Nanobody replacements against a PadR family regulator from Chloroflexota

Target, a PadR family transcriptional regulator: MKQDASRPGRESPEGRNSQSQMGQMRKGTTTLAILYLLADLGEPIHGYRIIRELEARSQGIFEFKEGLIYPRLHQMEQEGLLKSRWEGKHGTRRRKLYTITDKGRRQLEAELRQWEAFRQGMSLLLGLENAPS

Starting nanobody (VHH): QWQLVESGGGLVQAGGSLRLSCTASGFTFSIYRMGWYRQTAGNEREWVAFIRLSGNTYYADSVKGRFTISRDNAKNTVYLQMNSLKPEDTAVYYCAASDRLRPGDLHWGQGTPVTVSS

Predicted complex (target, then binder):
């Protein structure tokens, strides 16, 4: 898998985000998905690669728009869950590369435990308890 | 605090097989990428195989098709199944846990020696 040096997209596109309900992540799970991806890849990656990877790994079931993902990355950085650095020269295309922090890994562990408990609880409630894997 | 303990190394005839194990403690194994490296006398450690949290595996060209990396998160253990061994596979094999690409960010085990006689 190769890393790309593409420019980050625009922030805050407006007025076009009320489309498919099937494309939206459940509330509260976007942080888990981003943390897992960064831990799994283990390399600094820029925001557009995060979006592409999340969409590919979910096989298009979820839609990850720039206007939702970039503010989330900013918030996660403010919380210390990830860190970033600029790559590229001033006056040319620059991109922000993201890496998970130790705090981010601790949050990932906690979020995974909570997700697994939720998934198991819902499977029991929905009569799906015998599903494989 | 982080401990990685390799085992399973030894002397084996060319064409033979060995299975290396690496047991981890002191950290949450399931959320770290795991790898195997090897080192011959007088040389730098070279990457052999790598496994991501997702289960995706990656191999150096020199071992592709002969070696298989796997992990068992319930046992905090990563394995290297080495088949069709060659004398050039002789090395000390190291297990590593990594959350970064740079070598300075790796947590290393003590190593397990493997000797493949011709």
């Amino acid at each position: 898998m190769k890393q790309d040096a593409s420019r980050p997209g625009r922030e805050s596109p407006e007025g076009r985000n009320s489309q498919s309900q099937m494309g939206q992540m459940r509330k509260g799970t976007t942080t888990l998905a981003i943390l897992y991806l960064l831990a799994d890849l283990g390399e600094p990656i820029h925001g557009y690669r995060i979006i592409r990877e999340l969409e590919a790994r979910s096989q298009g079931i979820f839609e990850f728009k720039e206007g939702l993902i970039y503010p989330r990355l900013h918030q996660m950085e403010q919380e210390g869950l990830l860190k970033s650095r600029w790559e590229g020269k001033h006056g040319t295309r620059r991109r922000k590369l993201y890496t998970i922090t130790d705090k981010g890994r601790r949050q990932l562990e906690a979020e995974l435990r909570q997700w697994e408990a939720f998934r198991q609880g819902m499977s029991l409630l929905l009569g799906l308890e015998n599903a494989p894997s | 605090q982080w401990q990685l303990v390799e085992s399973g190394g030894g002397l084996v005839q060319a064409g033979g097989s060995l299975r290396l194990s690496c047991t981890a403690s002191g950290f949450t194994f399931s959320i770290y990428r795991m790898g195997w490296y090897r080192q011959t006398a007088g040389n730098e450690r070279e990457w052999v195989a790598f496994i991501r949290l997702s289960g995706n595996t990656y191999y150096a060209d020199s071992v592709k098709g002969r070696f298989t990396i796997s992990r068992d998160n319930a046992k905090n253990t990563v394995y290297l199944q080495m088949n069709s061994l060659k004398p050039e596979d002789t090395a000390v094999y190291y297990c590593a846990a990594s959350d970064r690409l740079r070598p300075g960010d790796l947590h290393w085990g003590q190593g397990t020696p493997v000797t493949v006689s011709s």

Residues are numbered sequentially along each chain, not by an antibody scheme. Every complex described here is a computed model, and every binding outcome is a prediction drawn from such models, not a measurement.

The site joins two parts of the target. One is a helix bearing Tyr36, Ala39, Asp40 and Leu41, which runs into a loop at Gly42 and Glu43. The other is a helical stretch bearing Arg105, Leu108 and Glu109. The starting binder meets the first with Arg33 of CDR1, residues 52 to 54 of CDR2 and Leu101 of CDR3. It meets the second with Thr28, Ile31 and Tyr32 of CDR1 and Asp99 of CDR3.

Candidate 1. The replacements are p.Leu53Val/p.Asp99Gly. Binder Leu53 rests against target Tyr36, Ala39 and Asp40, with a hydrogen bond from its backbone to Asp40, while binder Asp99 forms a salt bridge with target Arg105 and lies near the like charge of target Asp102. The pair is computed to be unfavorable relative to the starting design, and the model cannot place the variant reliably. Valine has a shorter reach than leucine and glycine cannot keep the salt bridge, so either change could be responsible.

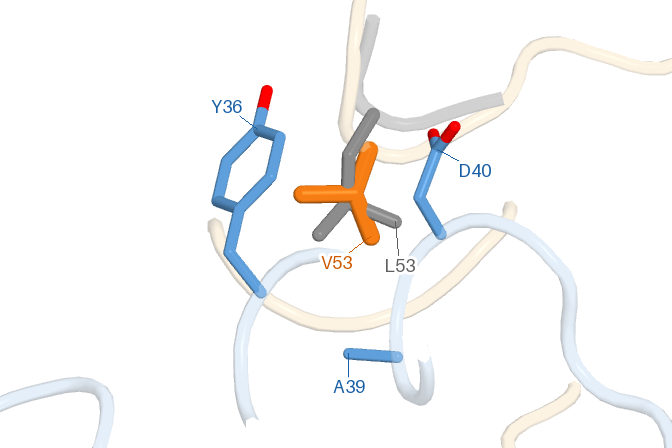
Binder p.Leu53Val, with the old side chain in gray, the new one in orange, and target Tyr36, Ala39 and Asp40 in blue. These views use one predicted model apiece and draw its polar contacts as dashes; the discussion ignores those that don't recur across predictions.

Candidate 2. The single replacement p.Leu53Ser changes the same CDR2 leucine that covers target Tyr36, Ala39 and Asp40. This variant is predicted to bind worse than the start, and its position on the target is uncertain. Serine can still offer a backbone hydrogen bond, so the likely cost is the missing nonpolar side chain against the tyrosine ring and the alanine methyl group.

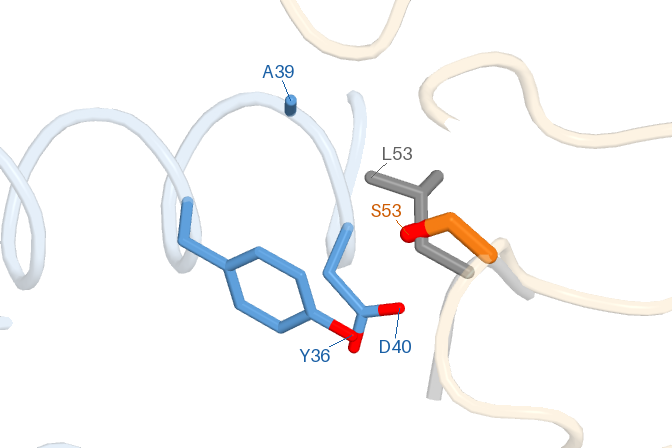
The p.Leu53Ser replacement beside target Tyr36, Ala39 and Asp40.

Candidate 3. In p.Arg52Phe/p.Leu101Ala, the outgoing CDR2 arginine lies against target Asp40 and Leu41, close to the positive charge of target Arg57, and the outgoing CDR3 leucine touches target Glu43. The result is a predicted loss against the start, with no dependable geometry to inspect. An aromatic ring may be a poor neighbor for the Asp40 carboxylate, or alanine may give up useful contact at the loop. The two effects cannot be separated here.

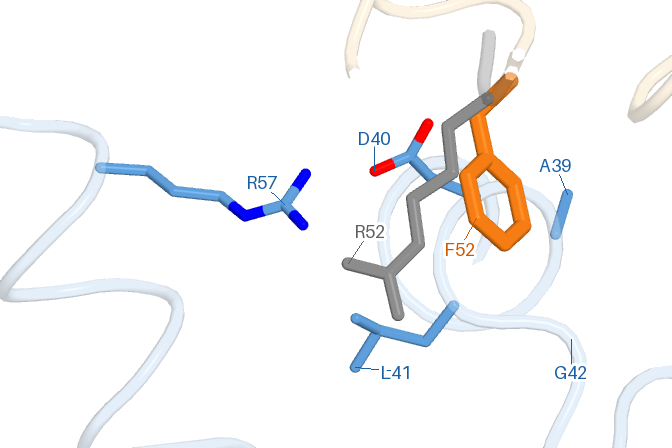
Binder p.Arg52Phe among target Ala39, Asp40, Leu41, Gly42 and Arg57.

Candidate 4. Next is p.Arg33Asn in CDR1. The arginine runs along target Asp40, Leu41 and Gly42 and donates a hydrogen bond to the Leu41 backbone. The replacement is predicted to be deleterious, so the start remains the best design so far. No new contacts can be assigned with confidence. In this setting, the shorter amide may fail to make up for the contacts of the arginine.

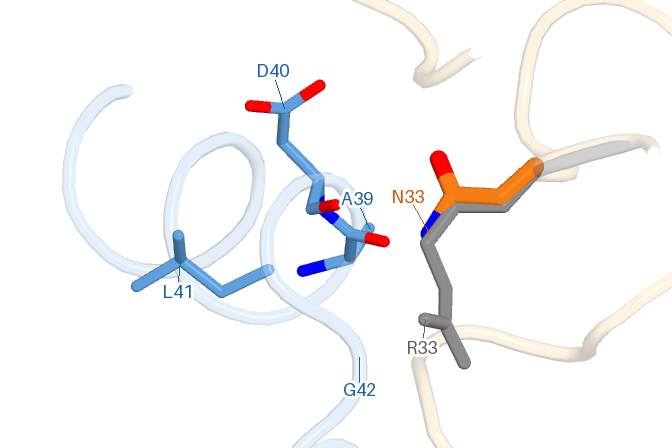
The p.Arg33Asn replacement facing target Ala39, Asp40, Leu41 and Gly42.

Candidate 5. Two CDR2 neighbors change in p.Arg52Asn/p.Leu53Met. Arg52 contacts target Asp40 and Leu41 near target Arg57, and Leu53 sits on target Tyr36, Ala39 and Asp40. The modelled interface improves, and both replacements are carried forward. Asn52 stays against Asp40, while Met53 keeps the partners of the leucine and its backbone hydrogen bond. Binder Ile31 also gains contact with target Glu109. Removing a positive charge near Arg57 may relieve repulsion, and flexible methionine may fit the helix surface more closely, but neither replacement can be credited alone.

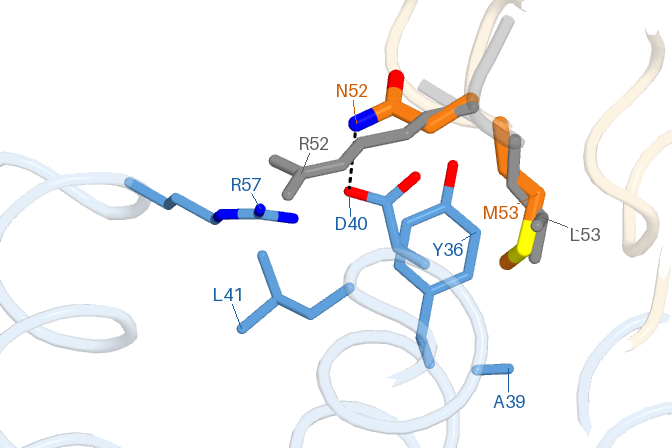
Binder p.Arg52Asn/p.Leu53Met with target Tyr36, Ala39, Asp40, Leu41 and Arg57.

Candidate 6. The best design so far receives p.Arg33Asn/p.Asn52Lys. Its Arg33 now only grazes the target from Ala39 to Gly42, and its Asn52 leans on target Asp40. The combination is predicted to bind worse and does not settle into a trustworthy arrangement. Lysine restores a positive charge at a position that can approach target Arg57, which is one possible cost, although the change at 33 could also account for the result.

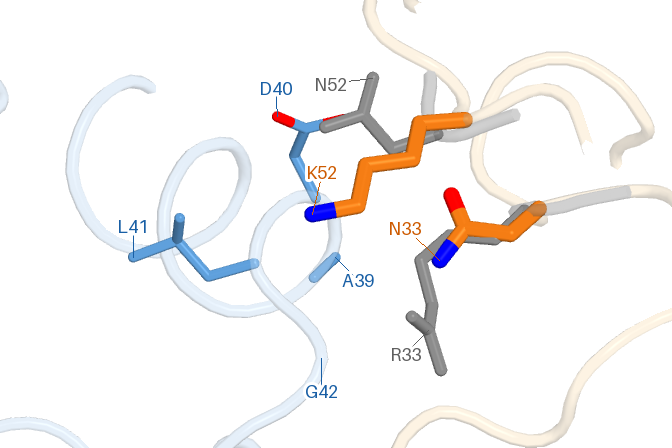
The p.Arg33Asn/p.Asn52Lys pair next to target Ala39, Asp40, Leu41 and Gly42.

Candidate 7. Here p.Arg33Asn is made alone on candidate 5, replacing the arginine that brushes target Ala39 through Gly42. It is computed to be unfavorable, and the placement of the binder is unresolved. The change at 33 is thus enough for a predicted loss in this background without Lys52. The faint contacts of the arginine do not explain why.

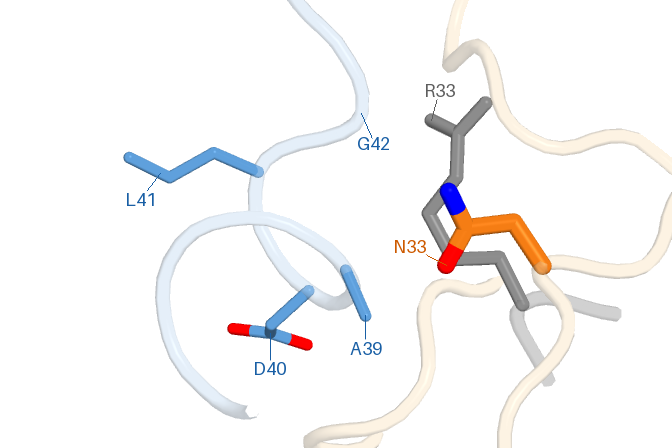
Target Ala39, Asp40, Leu41 and Gly42 around binder p.Arg33Asn.

Candidate 8. With p.Arg33Lys, the same arginine, in light contact with target Ala39 through Gly42, gives way to another long, basic residue. The modelled interface deteriorates relative to candidate 5, leaving no reliable contacts to read. Positive charge alone is apparently not what arginine supplies here. The shape or hydrogen bonding of its flat guanidinium group may matter more.

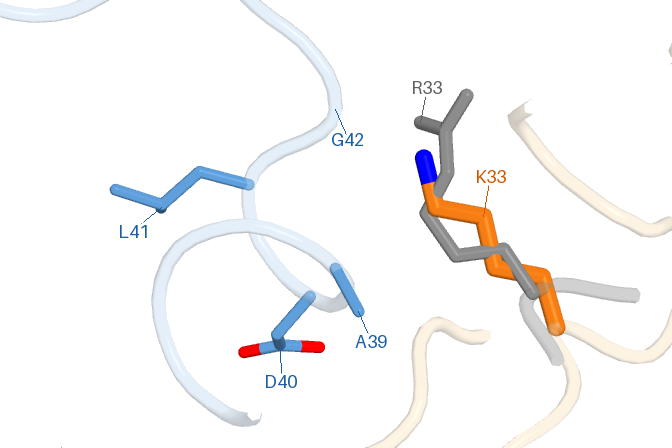
Binder p.Arg33Lys alongside target Ala39, Asp40, Leu41 and Gly42.

Candidate 9. The replacement p.Met53Tyr exchanges the CDR2 methionine that lies over target Tyr36, Ala39 and Asp40. A large predicted loss follows, and the model finds no convincing way to seat the binder. A rigid aromatic ring is probably too bulky for a spot so close to the target helix, where leucine and methionine both fit.

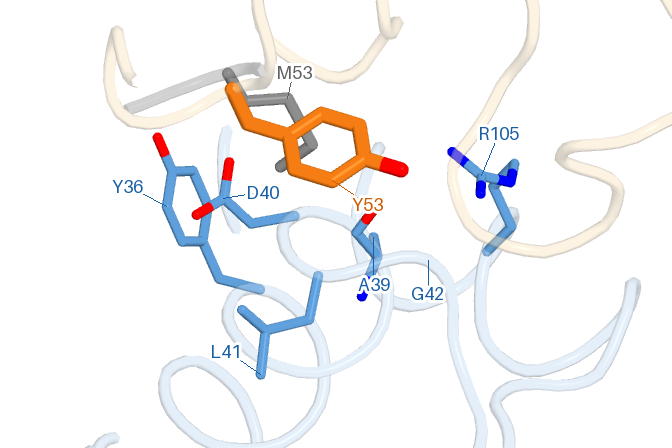
The p.Met53Tyr replacement with nearby target residues, including Tyr36, Ala39, Asp40 and Arg105.

Candidate 10. Both replacements in p.Met53Ser/p.Asn56Ser fall in CDR2. Met53 covers target Tyr36, Ala39 and Asp40, whereas Asn56 has no consistent contact with the target. The variant is predicted to bind far worse than candidate 5, and its bound geometry is uncertain. Lost nonpolar contact at 53 is the likelier cause, in line with candidate 2, although a contribution from position 56 is not excluded.

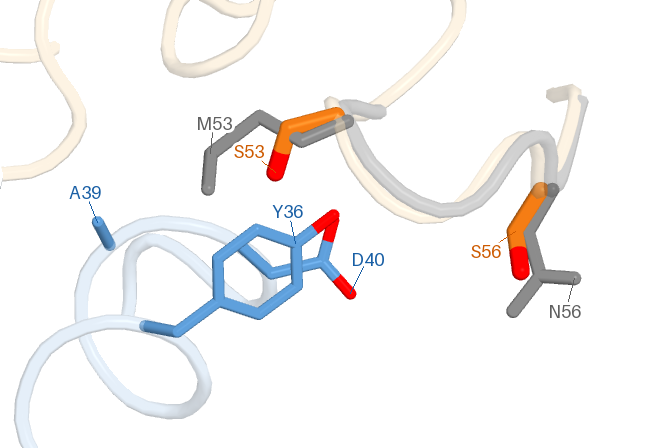
Binder p.Met53Ser/p.Asn56Ser shown with target Tyr36, Ala39 and Asp40.

Candidate 11. CDR1 and CDR3 change together in p.Ser30Arg/p.Leu101Tyr. In the best design so far, Ser30 just reaches target Leu112, and Leu101 lies against target Thr99 and Ile100. The pair is predicted to be beneficial, and both replacements are kept. Arg30 lies along Leu112 and forms a salt bridge with target Glu116. Tyr101 only skims target Gly42 and Glu43, and binder Arg33 gains firmer contact with Gly42. Arginine plausibly suits this helix because its hydrocarbon stem can cover the leucine while its charged tip reaches the glutamate. That makes it the more obvious contributor, but its effect is not isolated from that of the tyrosine.

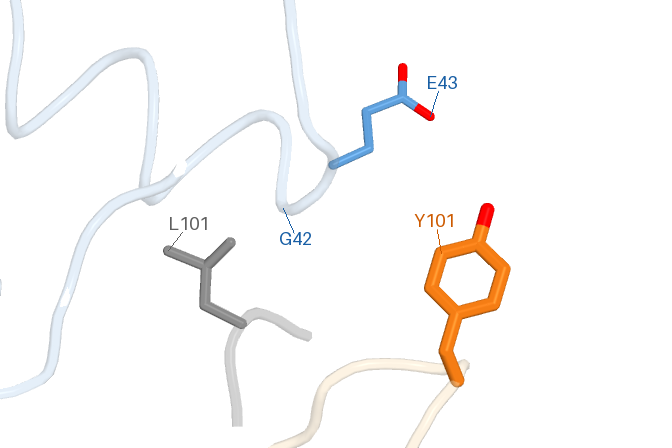
The p.Leu101Tyr replacement near target Gly42 and Glu43.

Candidate 12. Built on candidate 11, p.Met53Arg puts a charged side chain in place of the methionine touching target Tyr36, Ala39 and Asp40. It is computed to be strongly unfavorable, with no well-defined complex. Although Asp40 offers an opposite charge nearby, the side chain at 53 seems to serve mainly as a nonpolar contact, and a guanidinium group would be costly to withdraw from water there.

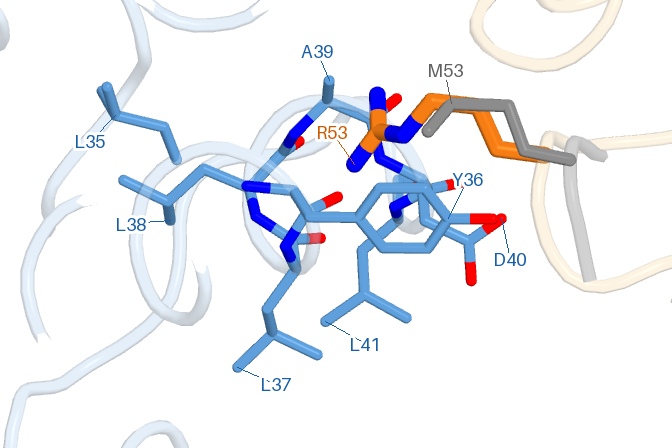
Binder p.Met53Arg against the target stretch from Leu35 to Leu41.

Candidate 13. The replacement p.Asn52Phe alters the CDR2 asparagine that abuts target Asp40. The modelled interface deteriorates sharply relative to candidate 11, and the contacts of the phenylalanine cannot be established. A large nonpolar ring may crowd Asp40, which also accepts hydrogen bonds from binder residues 53 and 54. This reading is consistent with candidate 3, which also carries Phe52.

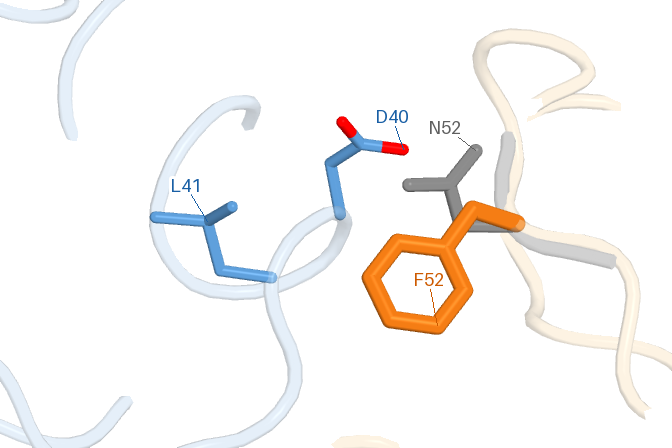
The p.Asn52Phe replacement beside target Asp40 and Leu41.

Candidate 14. In CDR3, p.Ser98Gly removes the side chain of a serine that makes no lasting contact with the target. The variant is predicted to bind better and becomes the best design so far. Gly98 has no steady target partner either, so its contacts do not explain the gain. Glycine may allow a loop shape that better positions neighbors such as binder Asp99, but this is conjecture.

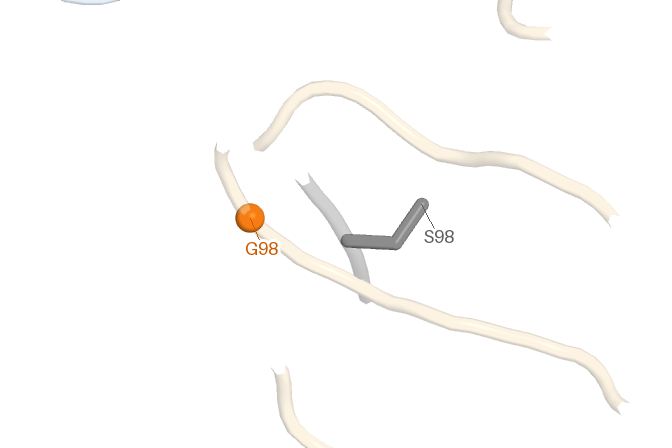
Binder p.Ser98Gly, with no target residue close enough to be drawn.

Candidate 15. CDR1 receives p.Arg30Lys/p.Ile31Val. Arg30 contacts target Leu112 and pairs with Glu116, while Ile31 touches target Leu108 and Glu109 and hydrogen-bonds through its backbone to Arg105. The pair is predicted to be neutral, and candidate 14 stays the best design so far. Lys30 retains the Leu112 contact and the salt bridge, and Val31 retains the partners of isoleucine. These positions appear to tolerate close chemical relatives, at least when changed together.

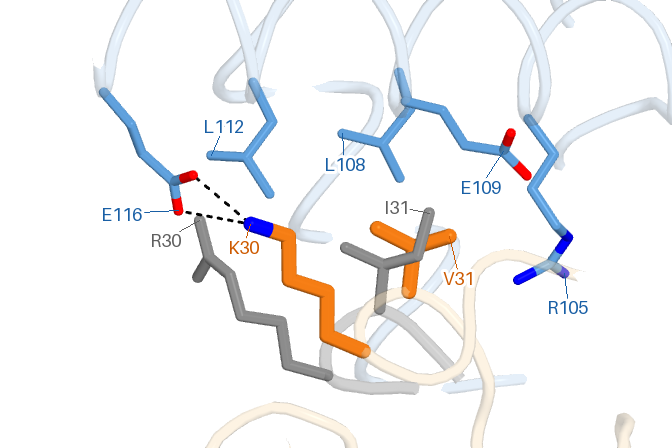
Binder p.Arg30Lys/p.Ile31Val along target Arg105, Leu108, Glu109, Leu112 and Glu116.

Candidate 16. The replacement p.Arg33Asn is applied to candidate 14, where Arg33 lies against target Asp40, Leu41 and Gly42 and hydrogen-bonds to the Asp40 backbone. It is computed to be favorable and is kept. Asn33 touches Asp40 and hydrogen-bonds to the backbone of both Ala39 and Asp40. Binder Asn52 shifts its hydrogen bond from the Asp40 side chain to the backbone, and binder Tyr101 loses a contact with target Pro44. Short amides plausibly suit the exposed backbone at the end of this helix. Yet the same replacement gives predicted losses in candidates 4 and 7. The only differences from candidate 7 are Arg30, Gly98 and Tyr101, so one or more of them may position the binder so that asparagine can reach.

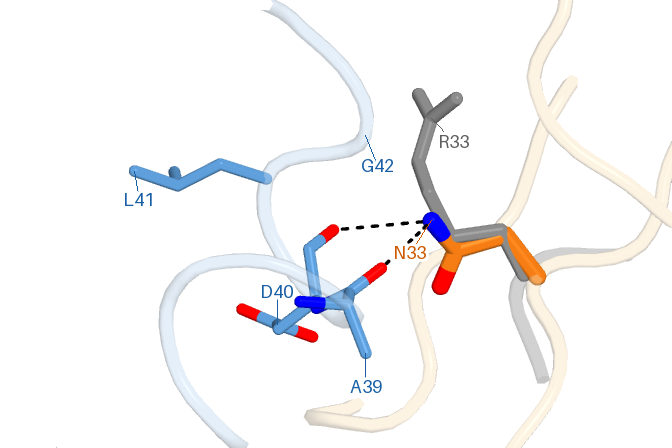
A close view of p.Arg33Asn with target Ala39, Asp40, Leu41 and Gly42.

Candidate 16 is the best design overall and carries p.Ser30Arg/p.Arg33Asn/p.Arg52Asn/p.Leu53Met/p.Ser98Gly/p.Leu101Tyr. It is predicted to bind far better than the start, with moderate confidence in its modelled interface.

Final nanobody: QWQLVESGGGLVQAGGSLRLSCTASGFTFRIYNMGWYRQTAGNEREWVAFINMSGNTYYADSVKGRFTISRDNAKNTVYLQMNSLKPEDTAVYYCAAGDRYRPGDLHWGQGTPVTVSS

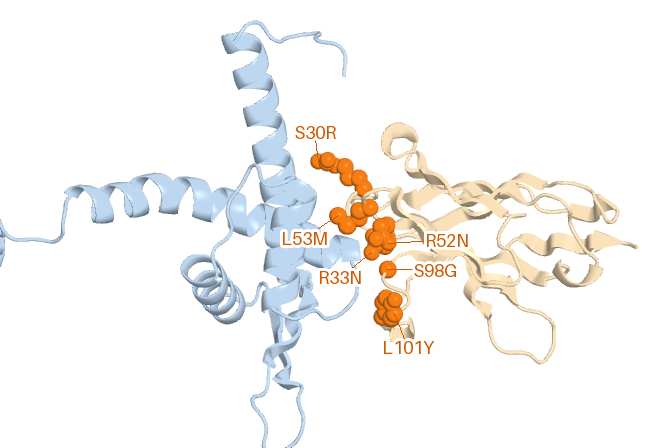
The whole final complex, with the target in pale blue, the binder in pale orange, and side chains that differ from the start as orange spheres.

The predictions favor a binder that surrounds target Asp40 with compact polar groups and covers the adjacent Tyr36 and Ala39 with a medium-sized nonpolar side chain. Binder Asn52 and Ser54 supply hydrogen bonds, and Met53 supplies the cover. Asn33 adds hydrogen bonds to the target backbone, but it is favored over arginine only in the background containing Arg30, Gly98 and Tyr101. A replacement rejected early can therefore deserve another test once other positions have changed.

On the other helix, the models favor a long, positive side chain at binder position 30 to span target Leu112 and Glu116, and a branched nonpolar one at 31 against target Leu108 and Glu109. Binder Thr28 keeps its hydrogen bond to Glu109, while binder Tyr32 and Asp99 hold target Arg105 by packing and a salt bridge, though none of these is tested alone. Glycine is preferred to serine at 98, and the separate value of Tyr101 beside target Glu43 is unknown. The predictions argue against serine, tyrosine or arginine at 53, phenylalanine at 52 and lysine at 33, and more tentatively against a positive charge at 52.